# Antibody variants against FliS

The target is the bacterial flagellar secretion chaperone FliS.

Target sequence: MNRPNGYGQYKQVQINTASPGKLILLLYQGAIKSLKKSLDLMDRKDFGGKGDAIIKAQDILMELNMVLDHGAGEIAHSLQQIYLYAYKRLVVANLEMDRDAISEIVEILENLYEAWEEAVQKTEGIVPVPEPRVTSMSVTG

Starting antibody Fv: VH: QVQLVQSGAEVKKPGASVKVSCKAFGYTSAKDYSHWVRQAPGQGLEWVGWIKLDSGNTNYAQKFQGRVTMTRDTSISTAYMELSRLRSDDTAVYYCARQKHGRRFSFIWGQGTMVTVSS VL: DIQMTQSPSSVSASVGDRVTIACRASESIDALLNWYQQRPGKAPQLLIYAEILRASGVPSRFSGSGSGTDFTLTINSLQPEDFATYYCQQADSEPLTFGGGTKLEIK

A model of the two together, with the target as the first chain:
């Protein structure tokens, strides 16, 4: 394919023109995807790739922290604490090859993603800091 | 799903010992922590300690140091808590709670075991 | 040790009411704040974890808020099944410690 990264170009354009709420959703999706990739790479004994995928998720957590609206009150502070916890937890999980720790962080991010997704739909791209909700279904077993 | 089943109610005299068992049914990991939490009648929850099932390592709340011993038998998926030199203020429901290895928020609780200490 | 102070110790409320329960930690804690619901004669059940996240199957009328040292559990539109005792719990450091509990009673 002459343009094998057509999906990548679309994704880049979407990021550049996305509302603040849609940017947050893309960051969550990226972190979740990278952590799920790390679990797969660990199963394949690609430990360097596993580490790179975890570090990418950690970078995304810091980006999420940086884009927090400081004016959103206590919920923004709780989100900041959760992002910091997840970052620190992933340091240990990476060193110890702790699949269950990585999976728990994925579940936390999926919970938050669903709450953000609902809030973004209601506000058309400017997201109040929503109260998180949990679906009864886990996407990973 | 994992279920925890604890041994039956016990009535003991002051100075005796009690050993409560907690058997897991379903999938478990030897790397899990087995926590013990007690609740005196009409009172709140109090953490007693944990045992890590693979190593047998323990961590006891300072209040129970010297009186509590936690053990396990991984061949039958069972954790134990023994409390010695019982006093009347040890009267409580004793819960086991299984924390999955690597997870900080995933606890499965047993049904509780009433231990009554009376003269 | 991190002490958890919970208030009120009991509250009387009617179905449909909004109830707020407070919990204060003696030291700042990092996200590892949980809320449990305990029905009489039953083991505690996880309600809220990581300060704000509802456990699986918990209705949306339950919400957590706060961070650092001051935390709140709110029940919007109280239902008959919500009459229970509620505990906050920190898991930031050992020993794990619980608040003293709040008994929610029907008015």
């Amino acid at each position: 394919m002459n343009r094998p990264n057509g999906y990548g170009q679309y994704k880049q354009v979407q990021i550049n023109t996305a509302s603040p709420g849609k940017l947050i959703l893309l960051l969550y999706q990226g972190a979740i995807k990278s952590l799920k990739k790390s679990l797969d790479l660990m199963d394949r004994k690609d430990f360097g790739g596993k580490g790179d995928a975890i570090i990418k998720a950690q970078d995304i957590l810091m980006e999420l922290n940086m884009v927090l609206d400081h004016g959103a009150g206590e919920i923004a502070h709780s989100l900041q604490q959760i992002y910091l916890y997840a970052y620190k937890r992933l340091v240990v999980a990476n060193l110890e090859m702790d699949r269950d720790a990585i999976s728990e962080i994925v579940e936390i991010l999926e919970n938050l993603y669903e709450a953000w997704e609902e809030a973004v739909q209601k506000t058309e791209g400017i997201v109040p800091v929503p109260e998180p909700r949990v679906t009864s279904m886990s996407v990973t077993g | 799903q994992v279920q925890l089943v604890q041994s039956g109610a016990e009535v003991k005299k002051p100075g005796a010992s009690v050993k409560v068992s907690c058997k897991a049914f379903g999938y478990t990991s030897a790397k899990d922590y087995s926590h013990w939490v007690r609740q005196a009648p009409g009172q709140g929850l109090e953490w007693v300690g944990w045992i890590k099932l693979d190593s047998g390592n323990t961590n006891y709340a300072q209040k129970f140091q010297g009186r509590v011993t936690m053990t396990r038998d991984t061949s039958i998926s069972t954790a134990y808590m023994e409390l010695s030199r019982l006093r009347s203020d040890d009267t409580a429901v004793y819960y086991c709670a299984r924390q999955k290895h690597g997870r900080r928020f995933s606890f499965i609780w047993g049904q509780g075991t009433m231990v009554t200490v009376s003269s | 040790d991190i002490q958890m102070t919970q208030s009120p110790s009991s509250v009387s409320a009617s179905v449909g009411d909004r109830v707020t329960i407070a919990c204060r930690a003696s030291e700042s804690i990092d996200a590892l704040l949980n809320w449990y619901q305990q029905r009489p004669g039953k083991a505690p059940q996880l309600l809220i974890y990581a300060e704000i996240l509802r456990a699986s199957g918990v209705p949306s009328r339950f919400s957590g808020s706060g961070s650092g040292t001051d935390f709140t559990l709110t029940i919007n539109s109280l239902q008959p099944e919500d009459f229970a005792t509620y505990y906050c719990q920190q898991a930031d450091s050992e020993p794990l410690t619980f608040g003293g509990g709040t008994k929610l009673e029907i008015k």

All structures and binding outcomes here are computed predictions, not measurements.

## 1. L:Asp30→Gly + L:Ala31→Pro

Q: L:Asp30 in CDR-L1 forms a salt bridge with Lys88, while L:Ala31 rests against Gln81, Ile82 and Tyr85. (H: and L: mark the antibody's heavy and light chains, each numbered sequentially; unprefixed residues are the target's.) What do glycine and proline do here?

A: The modelled interaction gets stronger, making this variant the current lead. L:Gly30 only grazes Gln81, L:Pro31 sits against Gln81 and Ile82, and H:Arg104 gains a hydrogen bond to Tyr85. Proline may steady the loop, though neither swap is tested alone.

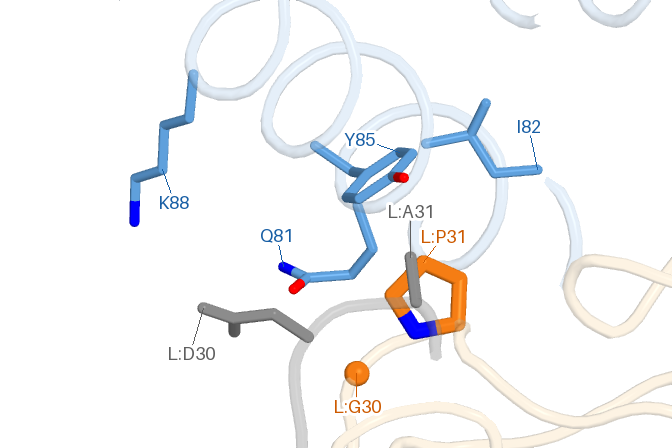
L:Asp30→Gly + L:Ala31→Pro, with old side chains gray, new ones orange, and target Gln81, Ile82, Tyr85 and Lys88 blue. Throughout, dashed lines are the polar contacts of just the one model drawn; only those that persist from model to model count as bonds in the text.

## 2. L:Leu32→Tyr

Q: L:Leu32 in CDR-L1 leans on Tyr85. What happens with tyrosine in its place?

A: The modelled interaction gets much weaker, and no reliable binding arrangement emerges. The larger ring probably cannot fit where leucine meets the target helix.

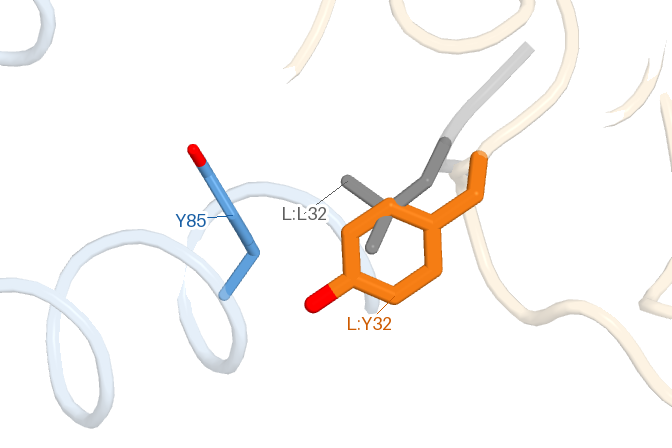
L:Leu32→Tyr beside target Tyr85.

## 3. L:Tyr49→Thr

Q: Framework residue L:Tyr49 hydrogen-bonds to Asn111. How does threonine, which also carries a hydroxyl, compare?

A: It greatly weakens the modelled interaction. L:Thr49 merely brushes Val134 and Met137, the antibody shifts, and L:Ser65 picks up Glu74. Threonine seems too short to reach Asn111.

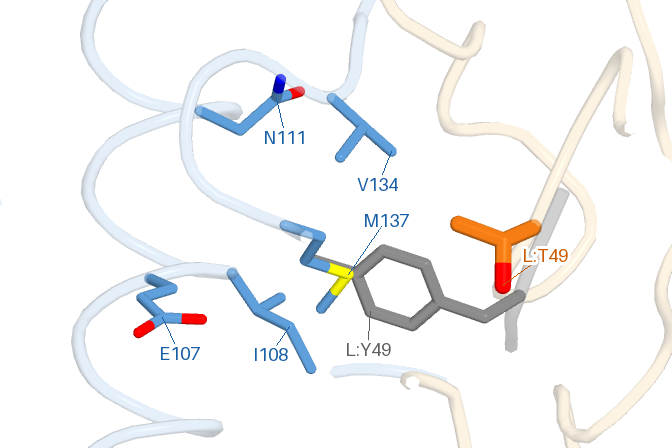
L:Tyr49→Thr with target Asn111, Val134 and Met137.

## 4. L:Ala91→Leu

Q: L:Ala91 in CDR-L3 has no consistent contact with FliS. What follows from a larger hydrophobic side chain?

A: The modelled interaction strengthens, and the swap is kept. Leucine makes no consistent contact either, but H:Arg104 loses both its hydrogen bond to Tyr85 and its proximity to the like-charged Arg89. Reduced repulsion is one possible, indirect explanation.

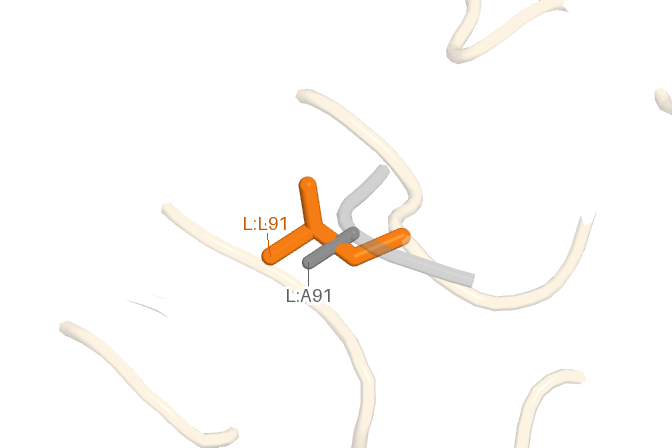
L:Ala91→Leu, with no target residue near enough to draw.

## 5. H:Gly102→Arg + H:Phe105→Val

Q: In CDR-H3, H:Gly102 and H:Phe105 make backbone hydrogen bonds to Arg89 and Glu104 respectively, and the phenyl ring lies against Tyr85 and Ile108. How do arginine and valine fare?

A: The modelled interaction is far weaker, and the antibody cannot be placed with confidence. Arginine may crowd or repel Arg89, and valine may leave a hydrophobic gap; either could be responsible.

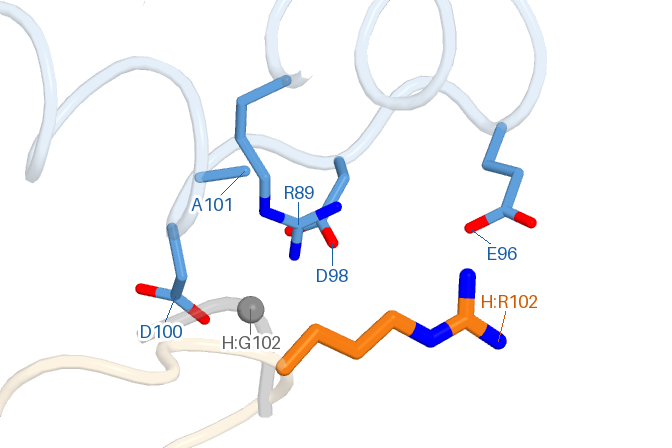
H:Gly102→Arg, overlaid on the earlier design's pose, near target Arg89, Asp100 and Ala101.

## 6. H:Arg103→His + L:Arg54→Asp

Q: H:Arg103 in CDR-H3 lies along Asp100 and Glu104 and forms a salt bridge with Glu107. L:Arg54 in CDR-L2 hydrogen-bonds to Asn111 and the Pro132 backbone, and touches Arg133. What does replacing both arginines do?

A: The modelled interaction gets weaker. In a shifted pose, H:His103 keeps Asp100 and Glu104 but lacks the salt bridge, while L:Asp54 retains only its backbone bond to Asn111. Losing positive charge beside an acidic patch plausibly contributes, although the two effects cannot be separated.

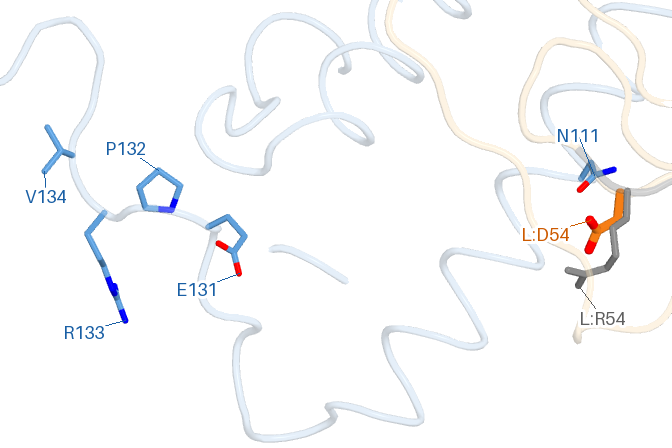
L:Arg54→Asp with target Asn111, Pro132 and Arg133.

## 7. L:Glu51→Gly

Q: L:Glu51 in CDR-L2 hydrogen-bonds to Ser78. What if its side chain is removed?

A: A stronger modelled interaction makes this the current lead. Glycine has no lasting target contact, but L:Pro31 now reaches Tyr85, and L:Ser67 settles against Ser78 and Gln81. Removing glutamate may let these neighbours sit closer to the helix.

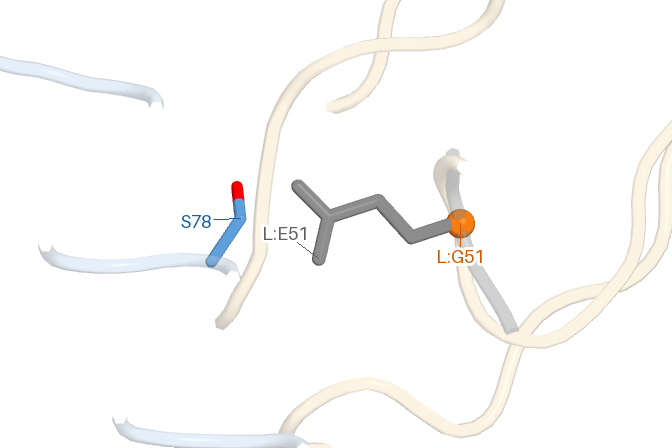
L:Glu51→Gly beside target Ser78.

## 8. H:Lys100→Val + H:His101→Gln

Q: In CDR-H3, H:Lys100 rests on target Asp100, and H:His101 skims Asp98 and Asp100. What do valine and glutamine bring?

A: The modelled interaction is about the same, so the current lead stays. Valine still meets Asp100, while glutamine has no regular partner. The lysine's charge appears dispensable.

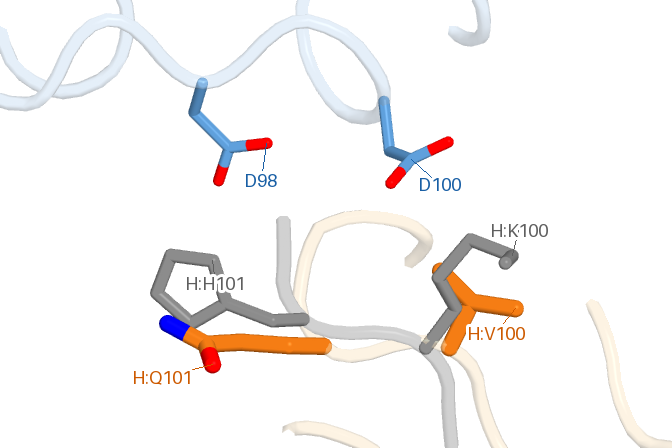
H:Lys100→Val + H:His101→Gln near target Asp98 and Asp100.

## 9. H:His101→Ser + L:Asp92→Asn

Q: H:His101 lightly touches Asp98 and Asp100, and L:Asp92 in CDR-L3 has no persistent target contact. What comes of shrinking one and neutralising the other?

A: The modelled interaction gets stronger, and both swaps carry forward. The pose shifts, with H:Ser101 grazing Arg89 and L:Asn92 still lacking a partner. These contacts do not explain the gain.

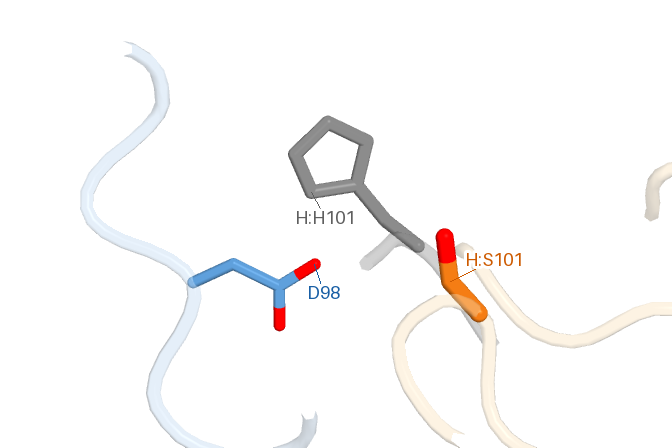
H:His101→Ser near target Asp98.

## 10. L:Pro31→His

Q: L:Pro31 nestles against Gln81, Ile82 and Tyr85. How does histidine do there?

A: The modelled interaction becomes much weaker. Histidine touches the same residues and adds a backbone hydrogen bond to Gln81, while L:Ser67 loses its contact with Gln81. The contacts say little about so large a drop; perhaps the loop needs a compact residue here.

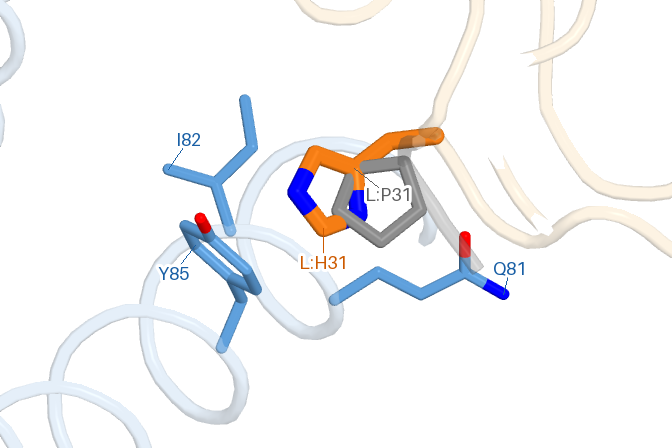
L:Pro31→His with target Gln81, Ile82 and Tyr85.

## 11. L:Pro31→Tyr + L:Leu53→Phe

Q: L:Pro31 meets Gln81, Ile82 and Tyr85, while L:Leu53 in CDR-L2 fits against Ile108, Asn111 and Leu112. What is the effect of aromatic rings at both positions?

A: They weaken the modelled interaction sharply, leaving no dependable pose. Crowding is a likely cause, but since histidine alone is poorly tolerated in place of L:Pro31, the phenylalanine's share is unknown.

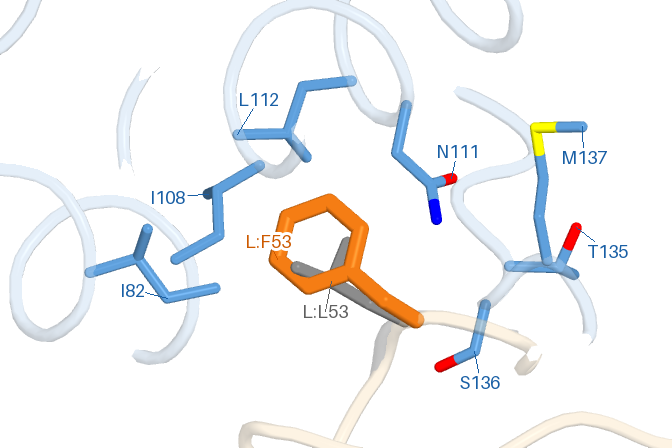
L:Leu53→Phe, overlaid on the earlier design's pose, among target Ile82, Ile108, Asn111 and Leu112.

## 12. H:Arg103→Lys

Q: H:Arg103 contacts Asp100 and Glu104 and pairs with Glu107. How does lysine compare?

A: There is little change in the modelled interaction, and the current lead keeps arginine. Lysine preserves those contacts, salt bridge included, suggesting that either long, positive side chain serves.

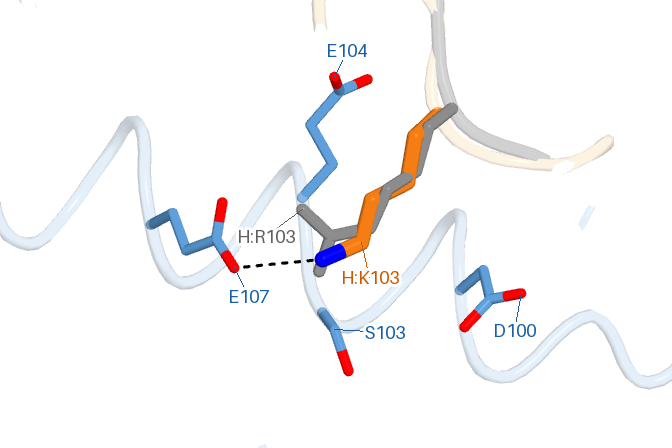
H:Arg103→Lys with target Asp100, Glu104 and Glu107.

## 13. H:Lys100→Ser + H:Ser106→Thr

Q: H:Lys100 lies against target Asp100, and H:Ser106, also in CDR-H3, just reaches Glu104. What happens with serine and threonine?

A: The modelled interaction holds roughly level, and neither swap is kept. H:Ser100 hydrogen-bonds to Asp100, while H:Thr106 only skims Glu104. Both positions seem tolerant.

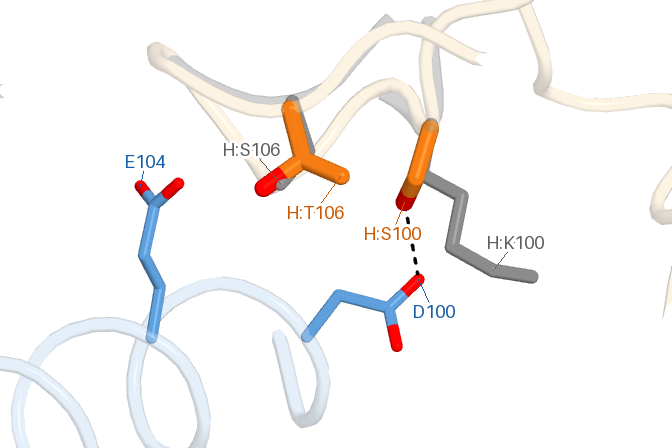
H:Lys100→Ser + H:Ser106→Thr near target Asp100 and Glu104.

## 14. H:Phe105→Asn + L:Ile52→Asp

Q: The ring of H:Phe105 contacts Tyr85 and Ile108, and L:Ile52 in CDR-L2 covers Ser78 and Ile82. What do polar replacements do?

A: The modelled interaction gets far weaker, with no trustworthy arrangement of the complex. Burying an amide or a charge against hydrophobic residues is probably costly, though neither swap is isolated.

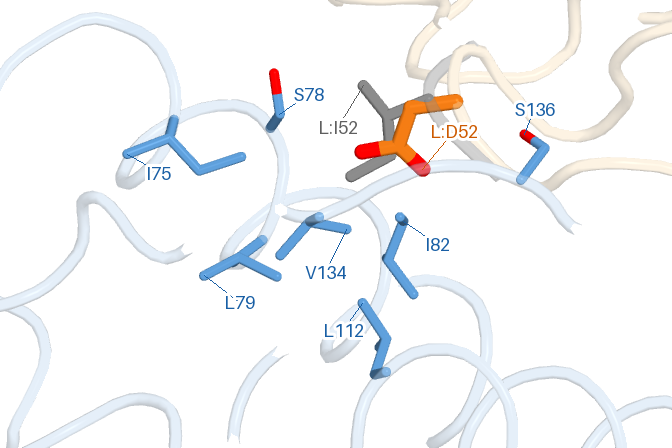
L:Ile52→Asp, overlaid on the earlier design's pose, near target Ile75, Ser78, Leu79 and Ile82.

## What the predictions favor

Variant 9 is the best overall, with a modelled interaction far stronger than the starting design's and a confidently predicted interface. It carries H:His101→Ser + L:Asp30→Gly + L:Ala31→Pro + L:Glu51→Gly + L:Ala91→Leu + L:Asp92→Asn.

Final sequence: VH: QVQLVQSGAEVKKPGASVKVSCKAFGYTSAKDYSHWVRQAPGQGLEWVGWIKLDSGNTNYAQKFQGRVTMTRDTSISTAYMELSRLRSDDTAVYYCARQKSGRRFSFIWGQGTMVTVSS VL: DIQMTQSPSSVSASVGDRVTIACRASESIGPLLNWYQQRPGKAPQLLIYAGILRASGVPSRFSGSGSGTDFTLTINSLQPEDFATYYCQQLNSEPLTFGGGTKLEIK

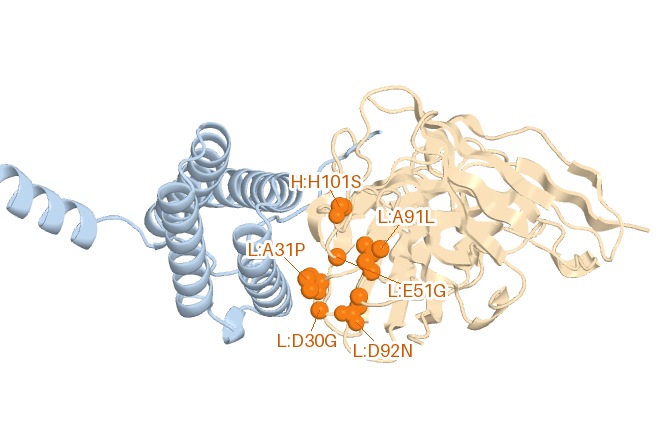
The whole final complex, with FliS pale blue, the antibody pale orange, and side chains that differ from the start as orange spheres.

The predictions favor closely fitted hydrophobic side chains over the helical surface formed by Ile82, Tyr85, Ile108 and Leu112. These come from compact L:Pro31, aliphatic L:Leu32, L:Ile52 and L:Leu53, and aromatic H:Phe105, although the last three are changed only in paired swaps.

Around that core, they favor L:Tyr49 reaching Asn111, a long positive side chain such as H:Arg103 facing Glu107, and L:Gly51 over glutamate. Backbone hydrogen bonds from CDR-H3 to Arg89 and Glu104 add to the interface, while H:Lys100 appears free to vary.

The changes to avoid, on these predictions, are bulky rings replacing L:Pro31 or L:Leu32, shortening L:Tyr49, and probably polar groups against the hydrophobic patch. Good fit seems to matter more here than an extra hydrogen bond.